Reading a minibinder interface, one candidate at a time

A methionine on a strand of the target, flanked by histidine and isoleucine, lies where two helices of a 73-residue minibinder meet the surface. The target is a SpoVT-AbrB domain-containing protein from Vulcanisaeta.

Target sequence: MTFTEEIKVGRKGLPVNELPYTIKVYINNQVLVPANLVRSLGLDKVKYVSVIMEYNGYKIEVDNVKLLRTRHTASRQFTIPKEIREKYGIRPFDNVTIHMIIPRQAPPPLKN

Starting binder: QLEFDSYDEAERYLRRTMGLPDLARIFRRARELAGDGDRETKRIVARQMILLLLSVARRLAAAFARLADRELQ

Nothing here is measured: the structures are modelled, and every effect on binding is a computed judgment of the modelled interface. Each candidate is compared with the template, the best design so far, and all substitutions are in the binder.

What follows from V45F and D69N? Binder V45 rests against target I102, while D69 hydrogen-bonds to target T4 and the backbone of F3 and T4.

Prediction: Binding is weaker, and the template stays. F45 shifts to target M100, and N69 keeps only the F3 hydrogen bond. Binder D22 also loses its salt bridge to target K59. Lost polar contacts may explain the decline.

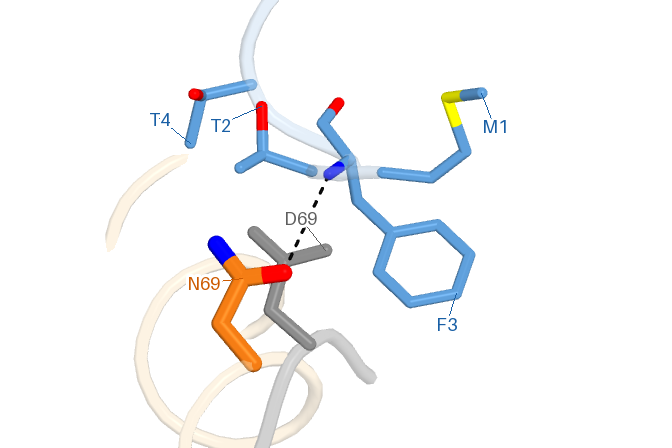
D69N near target M1, T2, F3 and T4, with the old side chain gray, the new one orange and target residues blue. Only one of the repeated predictions is pictured each time, with dashes for its possible hydrogen bonds; the discussion ignores those that don't recur across predictions.

How do Q48I and M49V fare? Binder Q48 sits among target L19, L41, M100 and I101, hydrogen-bonding to the I101 backbone. M49 grazes target M100.

Prediction: This candidate is expected to be a much weaker binder, with no reliable placement. Isoleucine's side chain cannot supply glutamine's hydrogen bond, a plausible cause.

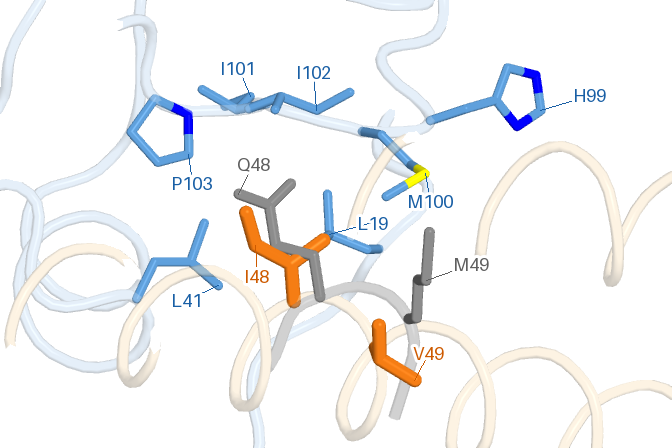
Q48I and M49V with target L19, L41 and H99 through P103.

What about I26H, A30S, L51P and R59Q? Binder I26 contacts target I52, K59, H99 and M100, and A30 meets M100 and I102. Binder L51 touches target L19, and R59 brushes P20.

Prediction: The set is strongly damaging, leaving the docking uncertain. Polar groups on a greasy patch and a proline inside helix 3 are both suspects.

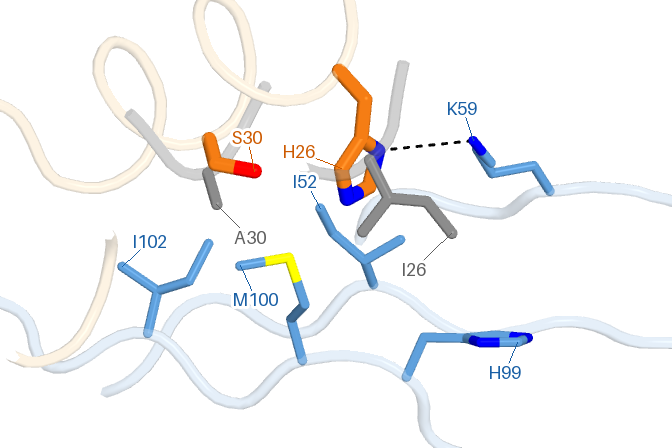
I26H and A30S beside target I52, K59, H99, M100 and I102.

What is the effect of F27Q, L33Y, I44V and V45P? Binder F27 skims target M100, and L33 lies against S50, I52 and I102. Binder I44 covers target G42, L43 and P103, and V45 meets I102.

Prediction: Binding is far weaker, and no dependable complex emerges. Proline may disrupt helix 3, though the other substitutions could contribute.

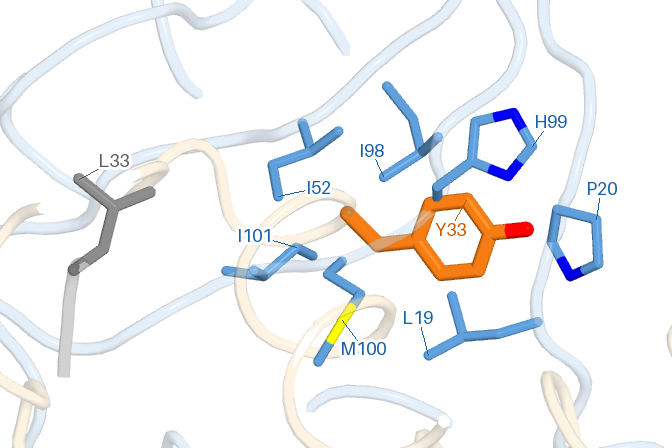
L33Y, laid onto the earlier design's pose, with target L19, P20, I52 and I98 through I101.

Where do R29F and D69R lead? Binder R29 forms a salt bridge with target E61, and D69 hydrogen-bonds near the target's N terminus.

Prediction: The candidate binds more weakly. F29 touches target I52, E61 and I102, but R69 finds no lasting partner. The added nonpolar contact apparently cannot repay the lost salt bridge and hydrogen bonds.

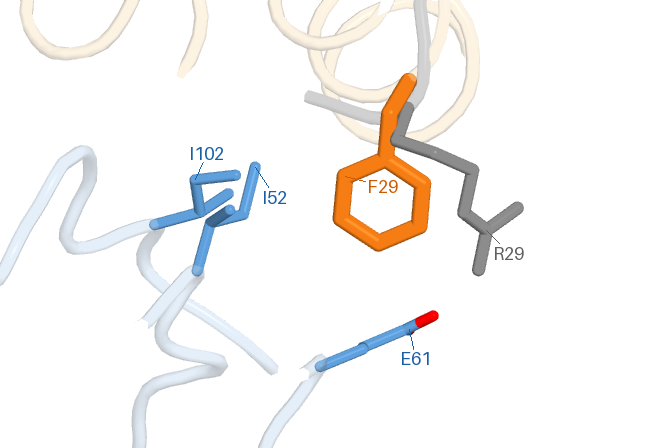
R29F with target I52, E61 and I102.

How does the interface respond to A30T, I44Y, Q48E and A65G? Binder A30 faces target M100 and I102, I44 lies over G42, L43 and P103, Q48 bonds to the I101 backbone, and A65 touches F3 and I7.

Prediction: A much weaker binder is expected, and its position is unresolved. E48 would bring a charge among hydrophobic residues, while glycine may loosen helix 4.

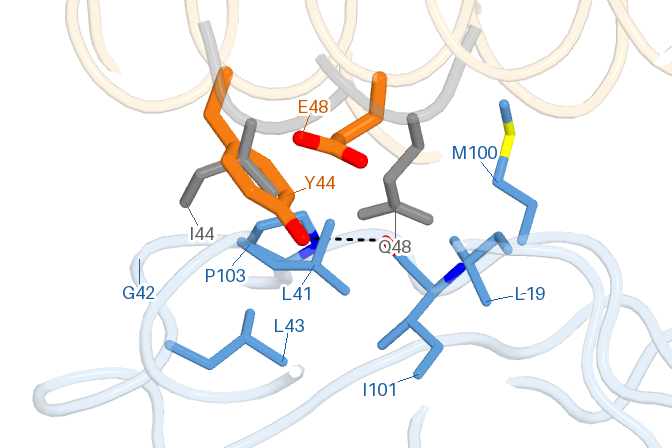
I44Y and Q48E among target L19, L41, G42, L43, M100, I101 and P103.

What do M49K and R66Y do? Binder M49 only grazes target M100, and R66 only grazes T4.

Prediction: Binding is stronger, and this becomes the template. K49 still just reaches target M100, and Y66 has no consistent contact. Binder R58 moves away from the like-charged target R11, which might help, but the contacts offer no clear explanation.

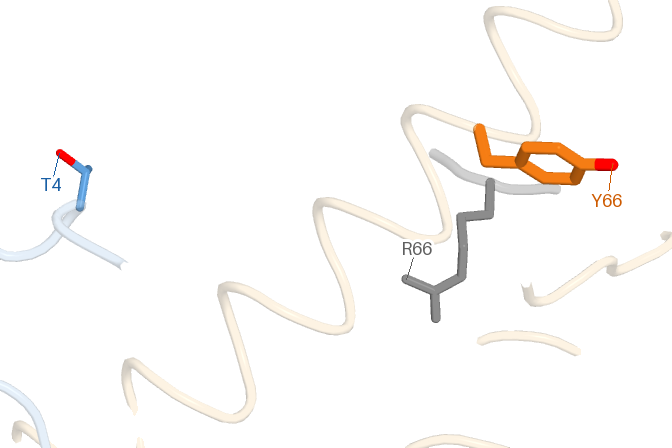
R66Y and target T4.

What comes of T41L and S55D? Binder T41 rests on target P103, while S55 lightly touches L19 and P20.

Prediction: The pair is severely damaging, with no trustworthy arrangement. Aspartate may be costly beside that nonpolar loop, or leucine may crowd target P103.

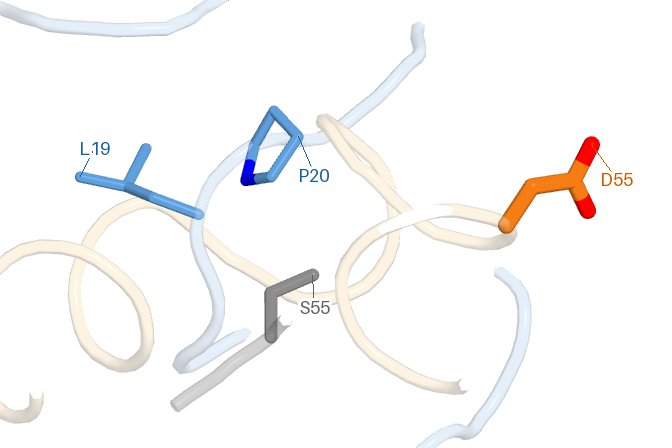
S55D, laid onto the earlier design's pose, near target L19 and P20.

How about D36Q and I44W? Binder D36, in a loop, has no regular target partner. I44 fits against target G42, L43 and P103.

Prediction: This candidate binds far more weakly and cannot be placed with confidence. Since D36 lies off the interface, the bulk of tryptophan is the likelier cause.

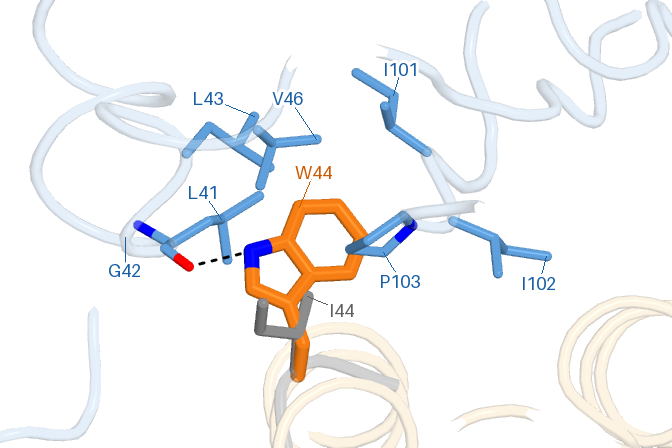
I44W with target L41, G42, L43, V46 and I101 through P103.

What happens with L51R, A62E, Y66R and D69E? Binder L51 touches target L19. In this template, A62, Y66 and D69 make no persistent target contact.

Prediction: The combination is advantageous and is carried forward. R51 lies along target L19 and L41 and hydrogen-bonds to S40 and the N17 backbone. E62 reaches target I7, E69 bonds to the F3 backbone, and the restored R66 stays free. Arginine probably suits position 51 because its stem covers leucines while its tip finds polar partners, though the credit cannot be divided.

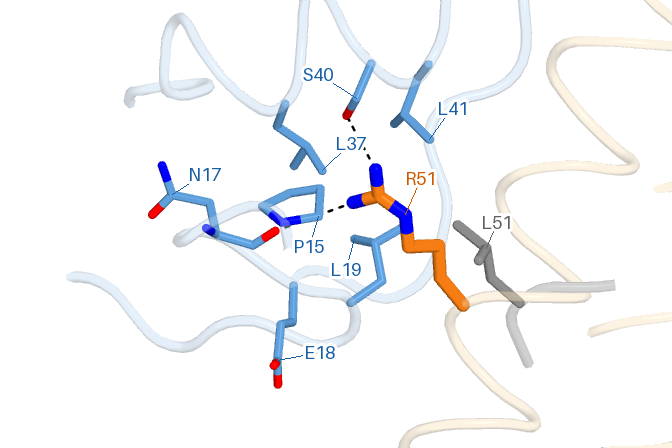
L51R with target P15, N17, E18, L19, L37, S40 and L41.

What results from D22E, R47H, R59A and E62F? Binder D22 and R59 now skim target K59 and P20, respectively. Binder R47 touches target L41 and bonds to its backbone, and E62 meets I7.

Prediction: Binding is weaker, so the template is unchanged. H47 bonds to the target S40 backbone instead, F62 spreads over T4, I7 and K8, E22 remains marginal and A59 loses touch. Binder I44 slips off target G42 and L43, which may outweigh the gains.

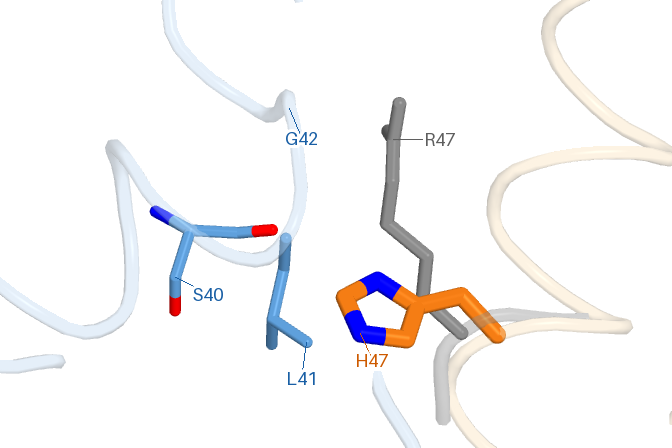
R47H beside target S40, L41 and G42.

How do V45I and R58P compare with the template? Binder V45 now just brushes target M100 and I102. Binder R58 forms a salt bridge with target E18 but is again close to R11.

Prediction: The candidate binds more tightly and becomes the template. I45 settles against target M100 and I102, P58 only skims R11, and binder R43 and A46 gain contact with target F3. One extra carbon may fill a gap that phenylalanine suited less well, and losing R58 may relieve repulsion.

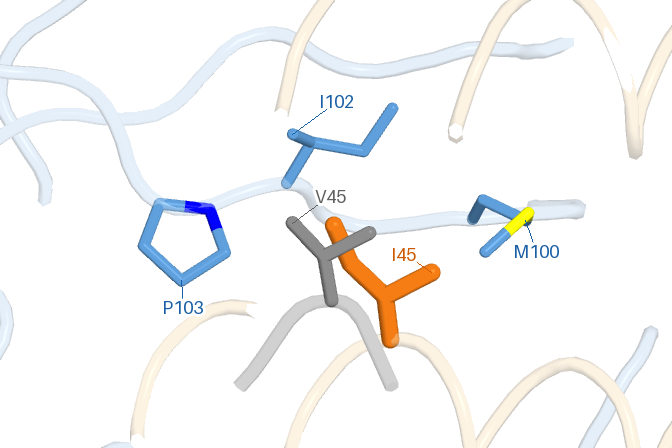
V45I with target M100, I102 and P103.

What follows from R47L, L52F, P58V and E69Y? Binder R47 now touches target F3, pairs with E6 and bonds to the L41 backbone. Binder L52 sits among target L19, P20, H99 and M100, P58 skims R11, and E69 bonds to the F3 backbone.

Prediction: A much weaker binder is expected. L47 keeps only its nonpolar contact with target L41, F52 loses M100, and V58 and Y69 drift from the target. The missing polar anchors probably contribute.

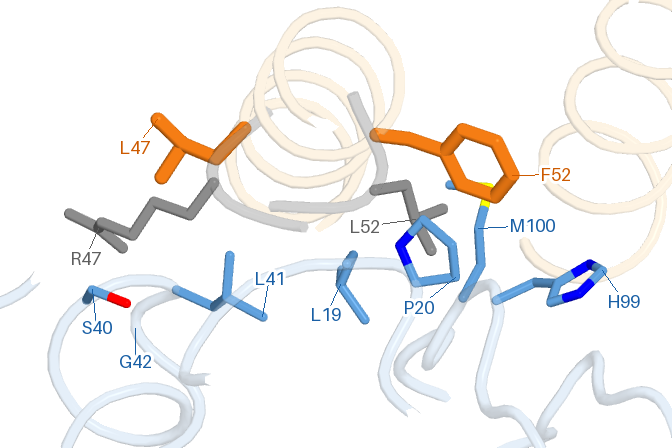
L52F and R47L with target L19, P20, S40, L41, G42, H99 and M100.

What is the outcome of L33H, Q48W, L54M and A65I? Binder L33 touches target I102, Q48 bonds to the I101 backbone, L54 meets I7, and A65 meets F3.

Prediction: Binding is far weaker, with no well-defined complex. Tryptophan may be too large for the enclosed site that glutamine occupies.

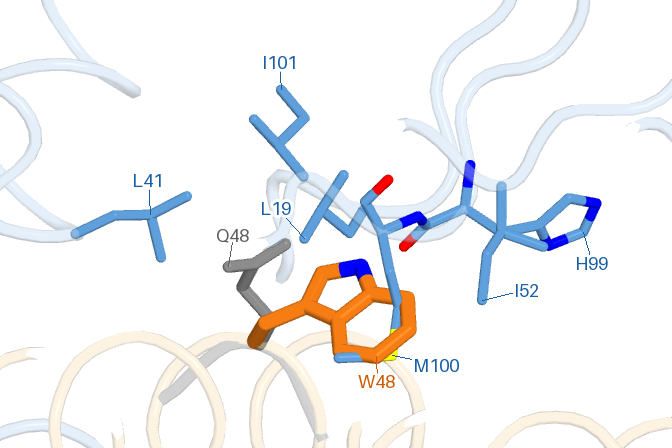
Q48W, laid onto the earlier design's pose, with target L19, L41, I52 and H99 through I101.

What about D22V, L33D, E40H and E69H? Binder D22 pairs with target K59, L33 rests on I102, E40 grazes G42, and E69 contacts T2 and F3.

Prediction: The set is heavily damaging, and the binder's location is unclear. Removing a salt bridge and putting a charge beside target I102 could each hurt.

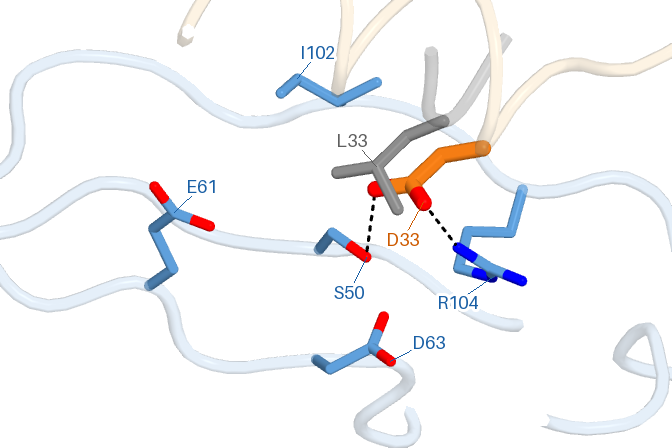
L33D with target S50, E61, D63, I102 and R104.

How do I44F, A46E, R47Y and R66E fare? Binder I44 covers target G42, L43 and P103, and A46 touches F3. Binder R47 links target E6 and L41, while R66 brushes T4.

Prediction: This candidate binds much more weakly, with no credible docking. Crowding at binder position 44 and loss of the salt bridge to target E6 are possible causes.

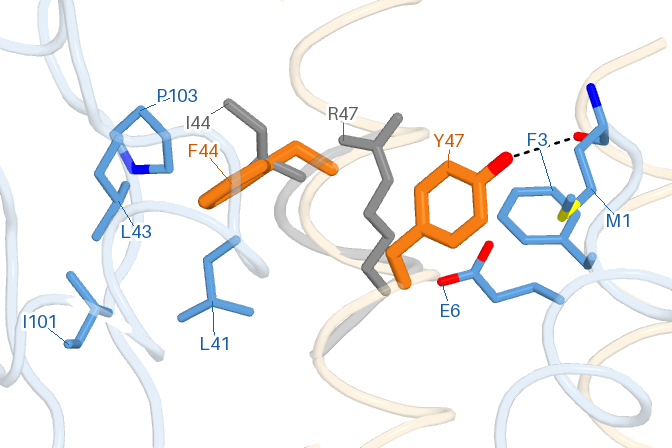
R47Y and I44F with target M1, F3, E6, L41, L43, I101 and P103.

The best design carries V45I, M49K, L51R, R58P, A62E and D69E. It is predicted to bind far more tightly than the start, with a confidently modelled interface.

Final binder: QLEFDSYDEAERYLRRTMGLPDLARIFRRARELAGDGDRETKRIIARQKIRLLLSVAPRLAEAFARLAERELQ

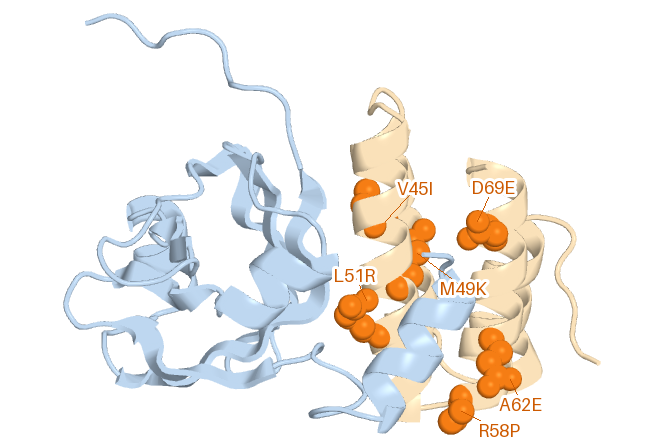
The whole final complex, target pale blue and binder pale orange, with side chains that differ from the start as orange spheres.

The predictions favor medium-sized aliphatic side chains at binder positions 26, 33, 44, 45 and 52, covering the target surface around L19, L43, M100, I102 and P103. They favor glutamine at 48 for its bond to the target I101 backbone, and alanines at 46, 65 and 68 beside target F3.

Around this core, the favored design uses long or charged side chains with specific partners. Binder D22 pairs with target K59, R29 with E61, R47 with E6, R51 with E18 and E62 with R11, while binder E69 bonds to the target F3 backbone.

Because substitutions came in groups, the cautions are inferences. The predictions argue against aromatic residues at binder positions 44, 45 and 52, proline within helix 3, replacing L33, R47 or Q48, and putting acids against the target's hydrophobic patches.